FliL is a bacterial protein associated with the flagellar motor. The site examined here was a mostly helical surface, with neighbouring loops, that combined charged and hydrophobic side chains.

Target sequence, possibly a single domain: MVNLARSGRILQTDMVFEGAHAETAESLKVIRPKVQHALILILSAETPESLQTLEGKEALAQRIRKALNALLKEDEKSGVKEVLFTNFIMQ

Starting binder, a 116-residue nanobody: QVQLVESGGGLVRTGGSLRLSCAASGSISSGLVFKWYRQAPGLQREWIATIYVSGKIRYASSVEGRFTGSRENEETVYLYLNNLEPEDTAVYYCEVVDLERGESYWGQGTQVTVSS

The two are predicted to dock like this:
């Protein structure tokens, strides 16, 4: 859950990180605070305009995937394969 | 700072075995992931195995069944090279990823030479 404070809007979203291997989840658990921090920064930098389009949501998913893989020192073939939004509510 | 020391390389005949080791020292955390690679002359570096924090290991298909990794402790891993063939001749490298620090470190490499 992230506040788009610059816009006065609140984003509530749930995500699933699909790993290339089961062990990806283990590694993400080791660095959970860094994952949460990166998500807050990335989501807080988004504008309501970008998040209202399909392309904007897809671009956001790709940015998050790249950021998580950078934290893991992996790529999409060995780390996080896909980021899936399972809930996306902007108020 | 983390230092990596690789060892165990050498000259061995076809069908022989070697044990490579990789030991991390210095300011290390408990979230280390170790990876093994090799690079033959004129070829790109090839990923061989990843040893996760839990000790679970994944292998490249090219070596599965012949090479076995193990984790001695949080700072030391082994790679057992069995049934070696001349095509396994390469410099073998260890990479350690310190997940908590967000850094990775490489060893200097250890030469494995398999003779006919």
């Amino acid at each position: 859950m992230v506040n788009l404070a610059r816009s006065g809007r609140i984003l509530q979203t749930d995500m699933v990180f699909e790993g290339a291997h089961a062990e990806t989840a283990e590694s993400l658990k080791v660095i959970r605070p860094k994952v949460q921090h990166a998500l807050i920064l990335i989501l807080s930098a988004e504008t309501p305009e970008s998040l209202q389009t399909l392309e904007g949501k897809e671009a956001l998913a790709q940015r998050i995937r790249k950021a998580l893989n950078a934290l893991l020192k992996e790529d999409e073939k060995s780390g996080v394969k896909e980021v899936l939004f399972t809930n996306f509510i902007m108020q | 700072q983390v230092q990596l020391v690789e060892s165990g390389g050498g000259l061995v005949r076809t069908g022989g075995s070697l044990r490579l080791s990789c030991a991390a020292s210095g300011s290390i955390s408990s979230g280390l992931v170790f990876k093994w690679y090799r690079q033959a002359p004129g070829l790109q570096r090839e990923w061989i195995a990843t040893i996760y924090v839990s000790g679970k290991i994944r292998y490249a298909s090219s070596v599965e069944g012949r090479f076995t990794g193990s984790r001695e402790n949080e700072e030391t891993v082994y790679l057992y090279l069995n049934n070696l063939e001349p095509e396994d001749t390469a410099v073998y490298y260890c990479e350690v990823v310190d997940l908590e620090r967000g850094e990775s470190y490489w060893g200097q490499g250890t030469q494995v030479t398999v003779s006919s």

Residues were numbered sequentially along each chain, not by an antibody scheme. Initially, the nanobody's CDR2 loop faced target His21, Glu23 and Glu26, its CDR3 lay against target Ser27, Val30, Lys34, Leu72 and Lys73, and its CDR1 reached target Lys73 and Glu74. All structures were computed, and every statement about binding came from a prediction of the interface, not a measurement. Each nanobody mutant was made from, and compared with, the best design so far, called the reference.

## Mutant 1

Arginine was put in place of Lys35, and leucine in place of Gly102. Lys35 had formed a salt bridge with target Glu74 and hydrogen-bonded to the backbone of target Lys73, a residue also bonded by the Gly102 backbone. The modelled interaction got weaker, and both edits were dropped. No reliable binding geometry emerged; either larger side chain may have crowded this target loop.

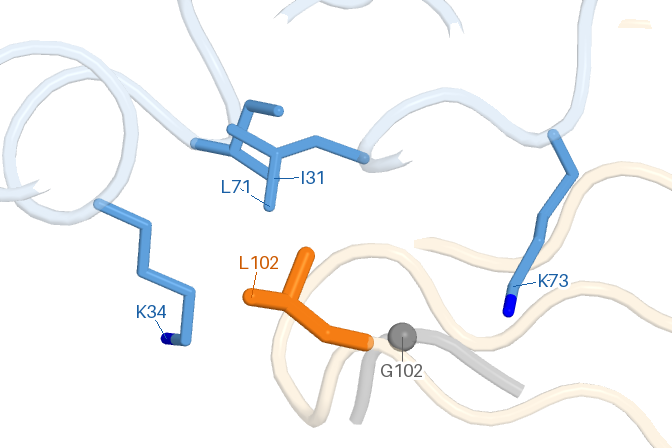
Leucine in place of Gly102 near target Ile31, Lys34, Leu71 and Lys73, with old side chains gray, new ones orange and target residues blue in all close-ups. These views use one predicted model apiece and draw its polar contacts as dashes; the text goes by what most predictions agree on, which may be fewer bonds.

## Mutant 2

This mutant carried alanine in place of Ser54 and lysine in place of Glu100. Ser54 had hydrogen-bonded to target Glu26 through both side chain and backbone, while the Glu100 backbone bonded to target Lys34. Predicted affinity was essentially unchanged, and the reference stood. Both backbone bonds survived, the serine's side-chain bond disappeared, and Lys100 rested against target Val30, so a small loss and gain may have cancelled.

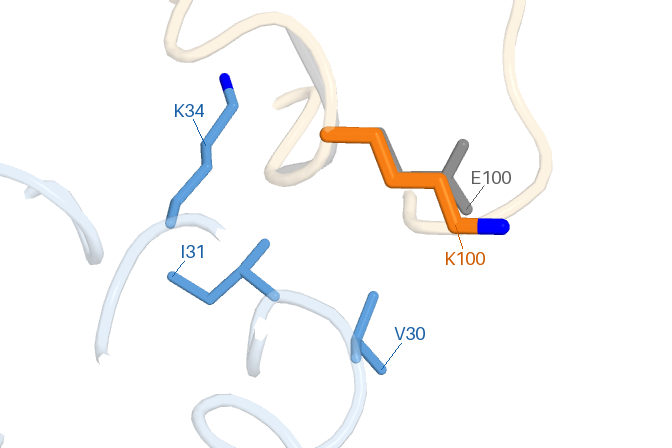
Lysine in place of Glu100, with target Val30, Ile31 and Lys34.

## Mutant 3

The edits were phenylalanine in place of Gly31 and isoleucine in place of Val53. Both original residues had grazed target Val30, and Val53 also brushed target Glu26. The modelled interaction stayed about level, so neither edit was kept. Phe31 packed against Val30 and Ile53 remained peripheral, but binder Ser54 lost its backbone bond to Glu26, perhaps offsetting the added packing.

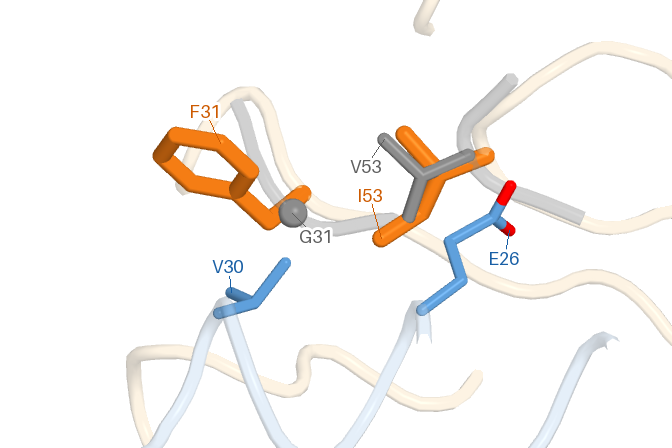
Isoleucine in place of Val53 and phenylalanine in place of Gly31, beside target Glu26 and Val30.

## Mutant 4

Serine was introduced in place of Gly102, the CDR3 residue whose backbone hydrogen-bonded to target Lys73. Predicted affinity increased, and this mutant became the reference. Ser102 kept that bond, added hydrogen bonds to target Lys34 and the backbone of target Leu71, and packed against Leu71. Its hydroxyl, able to donate and accept hydrogen bonds, probably reached partners unavailable to glycine while adding little bulk.

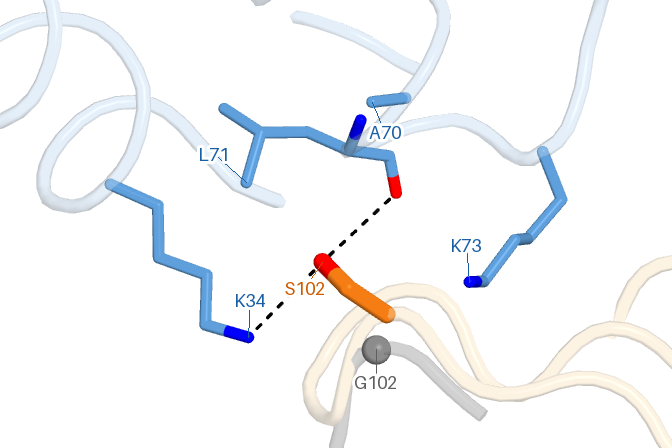
Serine in place of Gly102, with target Lys34, Ala70, Leu71 and Lys73.

## Mutant 5

CDR2 received asparagine in place of Tyr52, which had lain against target Glu23, and lysine in place of Val53, which had scarcely reached target Glu26. A large predicted loss followed, and the edits were discarded. The complex could not be modelled with confidence. Removing the aromatic ring or accommodating a long charged side chain could each have been responsible.

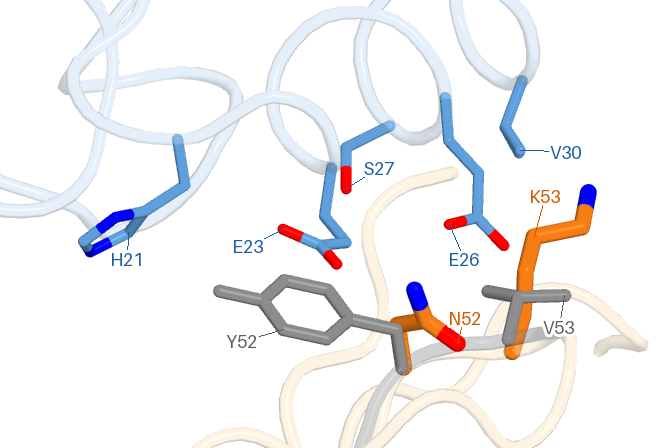
Asparagine in place of Tyr52 and lysine in place of Val53, overlaid on the reference pose with target His21, Glu23, Glu26, Ser27 and Val30.

## Mutant 6

Tryptophan in place of Tyr52 was paired with lysine in place of Ser102. The tyrosine had contacted target Glu23, and the serine had hydrogen-bonded to target Lys34, Leu71 and Lys73. The pair was predicted to destabilize the complex severely and was rejected. No dependable pose was found. A lysine near two target lysines would plausibly be repelled, although this edit was not tested alone.

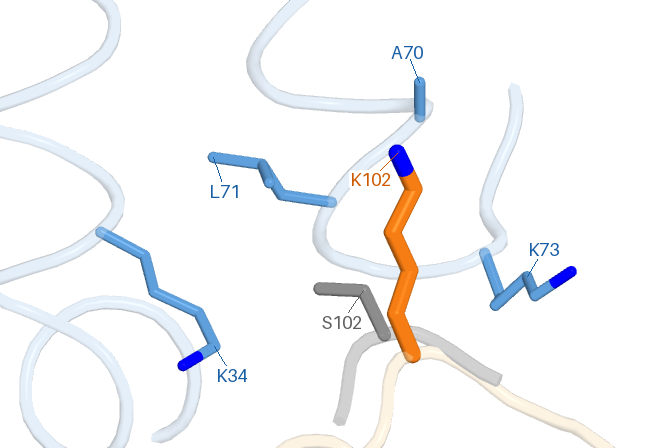
Lysine in place of Ser102, near target Lys34, Ala70, Leu71 and Lys73.

## Mutant 7

Here tryptophan in place of Tyr52 accompanied methionine in place of Arg58. Both old residues had touched target Glu23, with Arg58 forming a salt bridge to it and also contacting target His21. Predicted affinity decreased, leaving the reference unchanged. Trp52 still met Glu23 and Met58 met His21, but the salt bridge was gone, as were the bonds from binder Ser54 to target Glu26. Poorer pairing with this acidic patch was a likely cause.

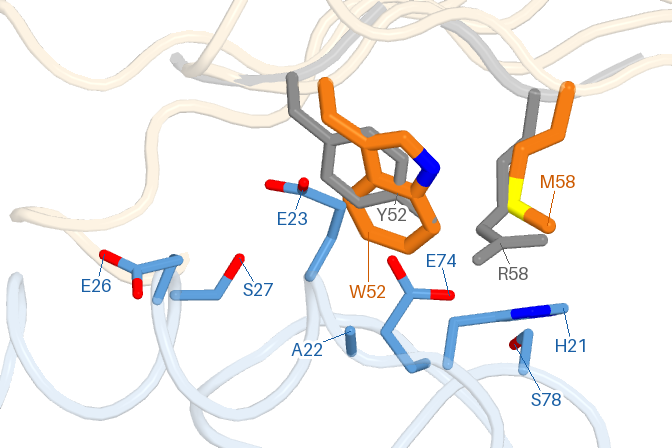
Tryptophan in place of Tyr52 and methionine in place of Arg58, with target His21, Ala22, Glu23, Glu26, Ser27, Glu74 and Ser78.

## Mutant 8

Tryptophan was installed both in place of Tyr52, which lay against target Glu23, and in place of Glu100, which offered only a backbone bond to target Lys34. This mutant was predicted to bind more tightly and became the reference. Trp52 covered target His21 as well as Glu23, while Trp100 kept the backbone bond and spread over target Val30, Ile31, Pro33 and Lys34. The backbone of binder Val53 also gained a bond to target Glu26. Broader packing by the indole rings probably helped, but their contributions could not be separated.

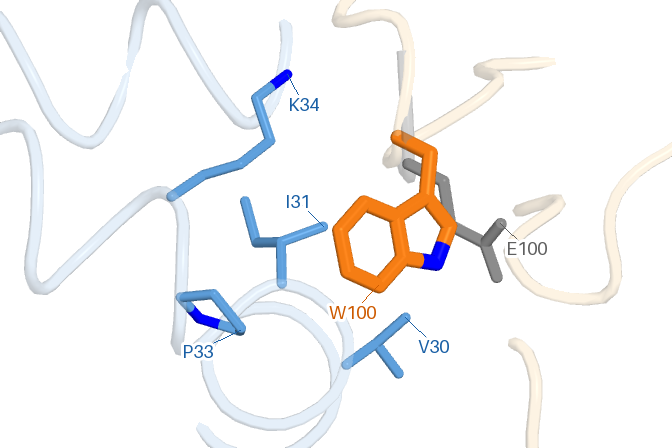
Tryptophan in place of Glu100, with target Val30, Ile31, Pro33 and Lys34.

## Mutant 9

Isoleucine in place of Val53 was combined with valine in place of Leu99. The Val53 backbone had bonded to target Glu26, and Leu99 had nestled among target Ser27, Val30 and Leu72. The modelled interaction got much weaker, and neither edit was retained. The nanobody's placement became uncertain. Since Ile53 had been tolerated in mutant 3, the likelier cause was Val99, perhaps too short to fill the leucine's space.

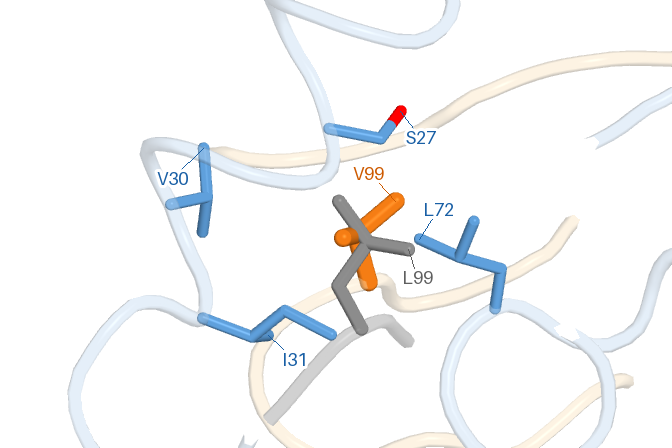
Valine in place of Leu99, beside target Ser27, Val30, Ile31 and Leu72.

## Mutant 10

The single edit was arginine in place of Trp100, whose ring had covered target Val30, Ile31, Pro33 and Lys34. Predicted affinity held steady, and tryptophan stayed in the reference. Arg100 retained only the Val30 contact and the backbone bond to Lys34, suggesting that the ring's wider coverage was dispensable.

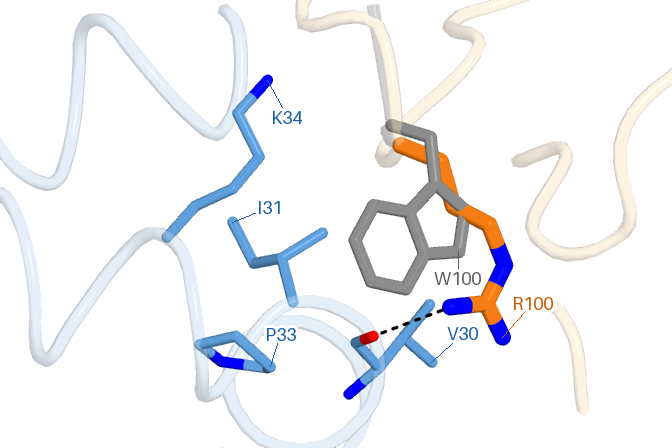
Arginine in place of Trp100, with target Val30, Ile31, Pro33 and Lys34.

## Mutant 11

This mutant had tyrosine in place of Trp52 and aspartate in place of Trp100. The former tryptophan had touched target His21 and Glu23, the latter target Val30, Ile31, Pro33 and Lys34. The result was a predicted loss, so both tryptophans remained. Tyr52 reached only Glu23, and Asp100 kept just the backbone bond, forming no salt bridge with Lys34. Reduced packing at either position could have explained the outcome.

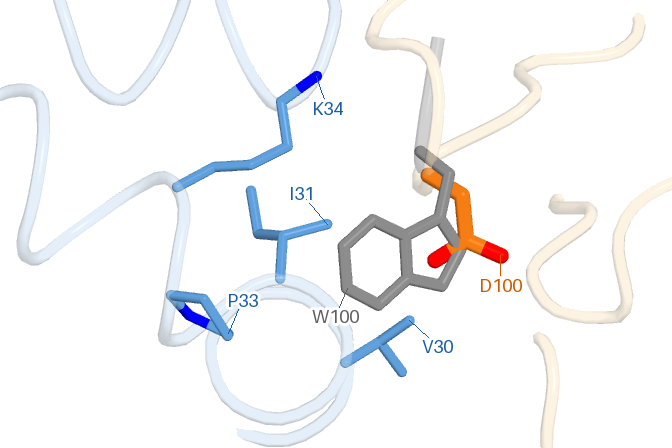
Aspartate in place of Trp100, near target Val30, Ile31, Pro33 and Lys34.

## Mutant 12

Aspartate was put in place of Ser30, which had no persistent target contact, and asparagine in place of Lys56, which leaned on target Glu23. Together they were predicted to stabilize the complex, and both entered the reference. Asn56 added a hydrogen bond to Glu23 while preserving the packing, and binder Val53 now rested on target Val30. Asp30 made no lasting contact, so the short amide seemed the likelier contributor, although an indirect effect of the aspartate was not excluded.

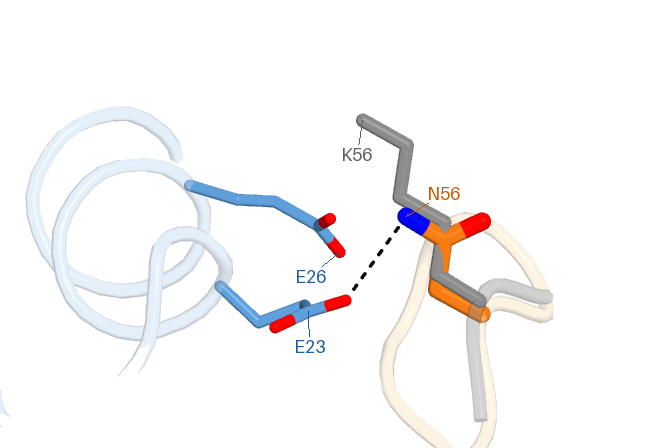
Asparagine in place of Lys56, with target Glu23 and Glu26.

## Mutant 13

Arginine was tested in place of Ser102, which had hydrogen-bonded to target Lys34 and the backbone of target Leu71. Predicted affinity decreased sharply, and serine was retained. Arg102 lay against target Ala70 and Leu71 but made neither bond. A long cationic side chain probably suited this lysine-flanked spot in neither size nor charge.

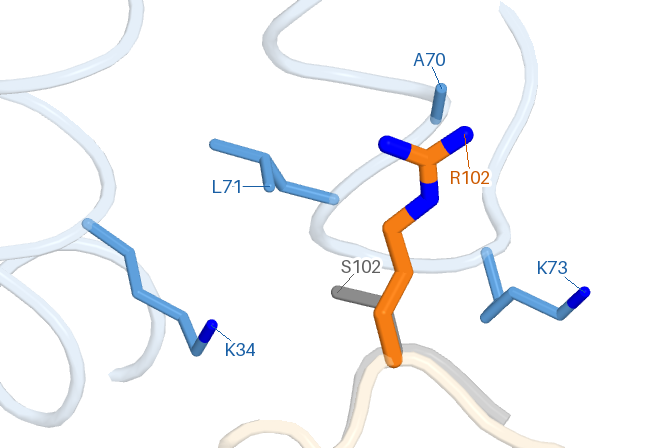
Arginine in place of Ser102, with target Lys34, Ala70, Leu71 and Lys73.

## Mutant 14

The edits were aspartate in place of Trp52, which had covered target His21 and Glu23, and isoleucine in place of Trp100, which had covered target Ile31, Pro33 and Lys34. The mutant was predicted to bind far more weakly and was set aside. Modelling gave no trustworthy arrangement. A carboxylate facing Glu23 may have been repelled, but the loss of either ring could also have mattered.

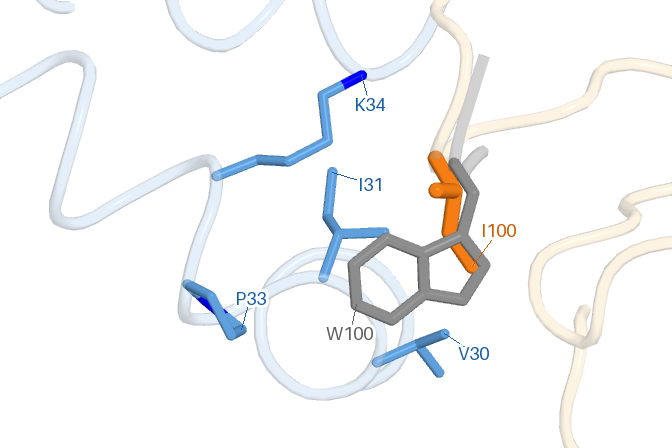
Isoleucine in place of Trp100, overlaid on the reference pose with target Val30, Ile31, Pro33 and Lys34.

## Mutant 15

Tyrosine went in place of Leu99, which had packed against target Ser27, Val30 and Leu72 and bonded through its backbone to target Lys34. The predicted loss was large, and leucine stayed. No convincing pose remained. Taken with mutant 9, this suggested a closely fitted hydrophobic niche, poorly matched by either a bulkier or a shorter side chain.

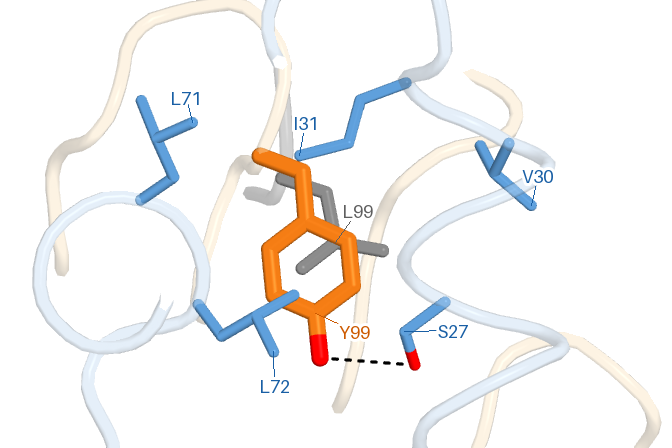
Tyrosine in place of Leu99, near target Ser27, Val30, Ile31, Leu71 and Leu72.

## Mutant 16

Serine was introduced in place of Val53, which had touched target Val30 and made a backbone bond to target Glu26. The modelled interaction got weaker, so the edit was dropped. Ser53 held no consistent contact with the target. Valine's nonpolar packing may therefore have also positioned the backbone for its hydrogen bond.

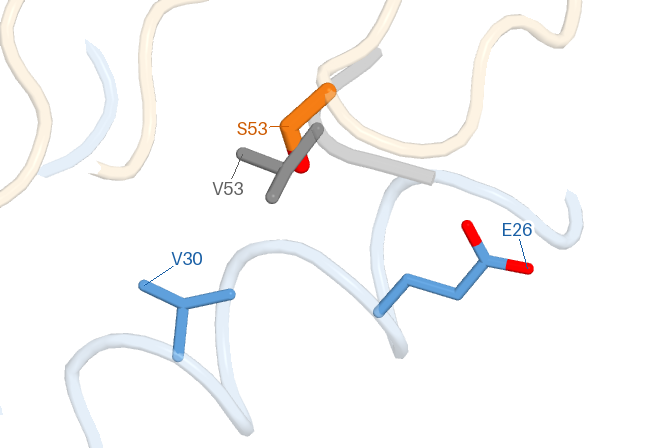
Serine in place of Val53, beside target Glu26 and Val30.

## Mutant 17

CDR3 received leucine in place of Val97, which had rested against target Lys73. This edit was predicted to destabilize the complex and was not kept. Leu97 touched the same residue, so the contacts did not explain the difference.

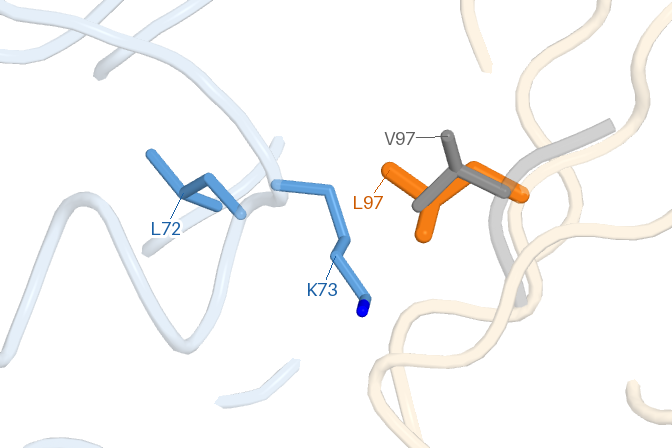
Leucine in place of Val97, with target Leu72 and Lys73.

## Mutant 18

Two starting residues were restored: tyrosine in place of Trp52, which had contacted target His21 and Glu23, and glycine in place of Ser102, which had bonded to target Lys34 and Leu71. Predicted affinity decreased greatly, and the reference stood. Tyr52 touched only Glu23, and Gly102 made only a backbone bond to target Lys73. Binder Lys35 and Arg58 gained hydrogen bonds to the Lys73 backbone and His21, respectively, but Glu23 lost its hydrogen bond from binder Asn56 and its salt bridge with Arg58. The paired edits thus appeared to disturb contacts beyond their own.

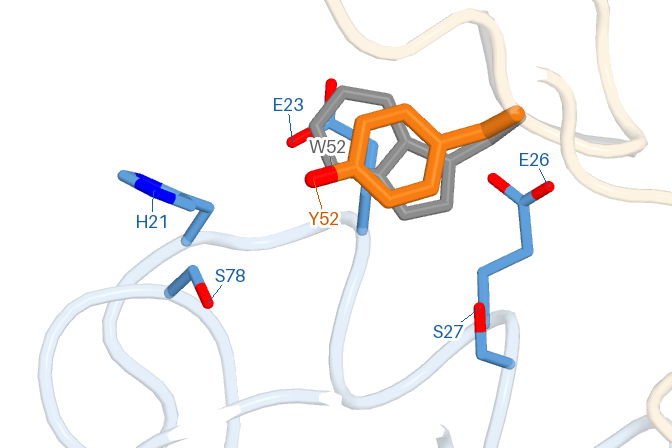
Tyrosine in place of Trp52, with target His21, Glu23, Glu26, Ser27 and Ser78.

## Final design and predicted preferences

Mutant 12 was the best design overall and was predicted to bind far more tightly than the starting nanobody, with a confidently modelled interface. Its accumulated edits gave it Asp30, Trp52, Asn56, Trp100 and Ser102.

Final sequence: QVQLVESGGGLVRTGGSLRLSCAASGSISDGLVFKWYRQAPGLQREWIATIWVSGNIRYASSVEGRFTGSRENEETVYLYLNNLEPEDTAVYYCEVVDLWRSESYWGQGTQVTVSS

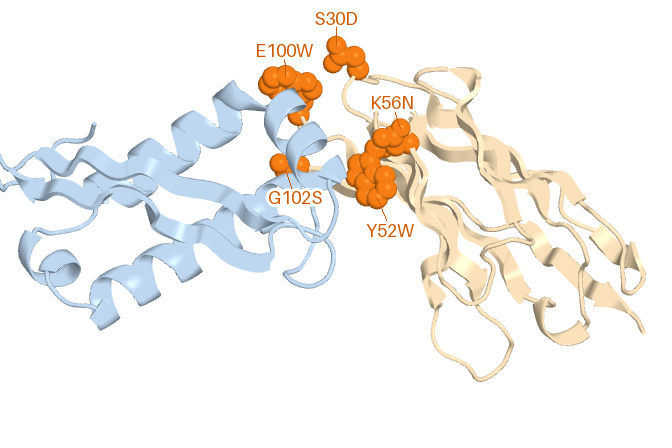
The whole final complex, with the target pale blue, the binder pale orange and side chains that differ from the start as orange spheres.

Against target His21, Glu23 and Glu26, the predictions favored a CDR2 with a large aromatic residue at position 52 and polar partners around it: Ser54, Asn56 and the salt-bridging Arg58. These preferences all came from paired edits, and alanine was tolerated at 54 in one pair. Binder position 53 was best served by a branched nonpolar side chain near target Val30, and binder Lys35 supplied a salt bridge to target Glu74.

In CDR3, the predictions favored valine at 97, leucine at 99 against target Val30 and Leu72, and a small hydroxyl at 102 bridging target Lys34 and Leu71. Position 100 bonded through its backbone and accepted tryptophan or arginine. The models argued against serine at 53, leucine at 97, tyrosine at 99 and arginine at 102. With less certainty, they also disfavored small polar residues at 52, loss of the charge at 58, shortening at 99 and other bulky side chains at 102.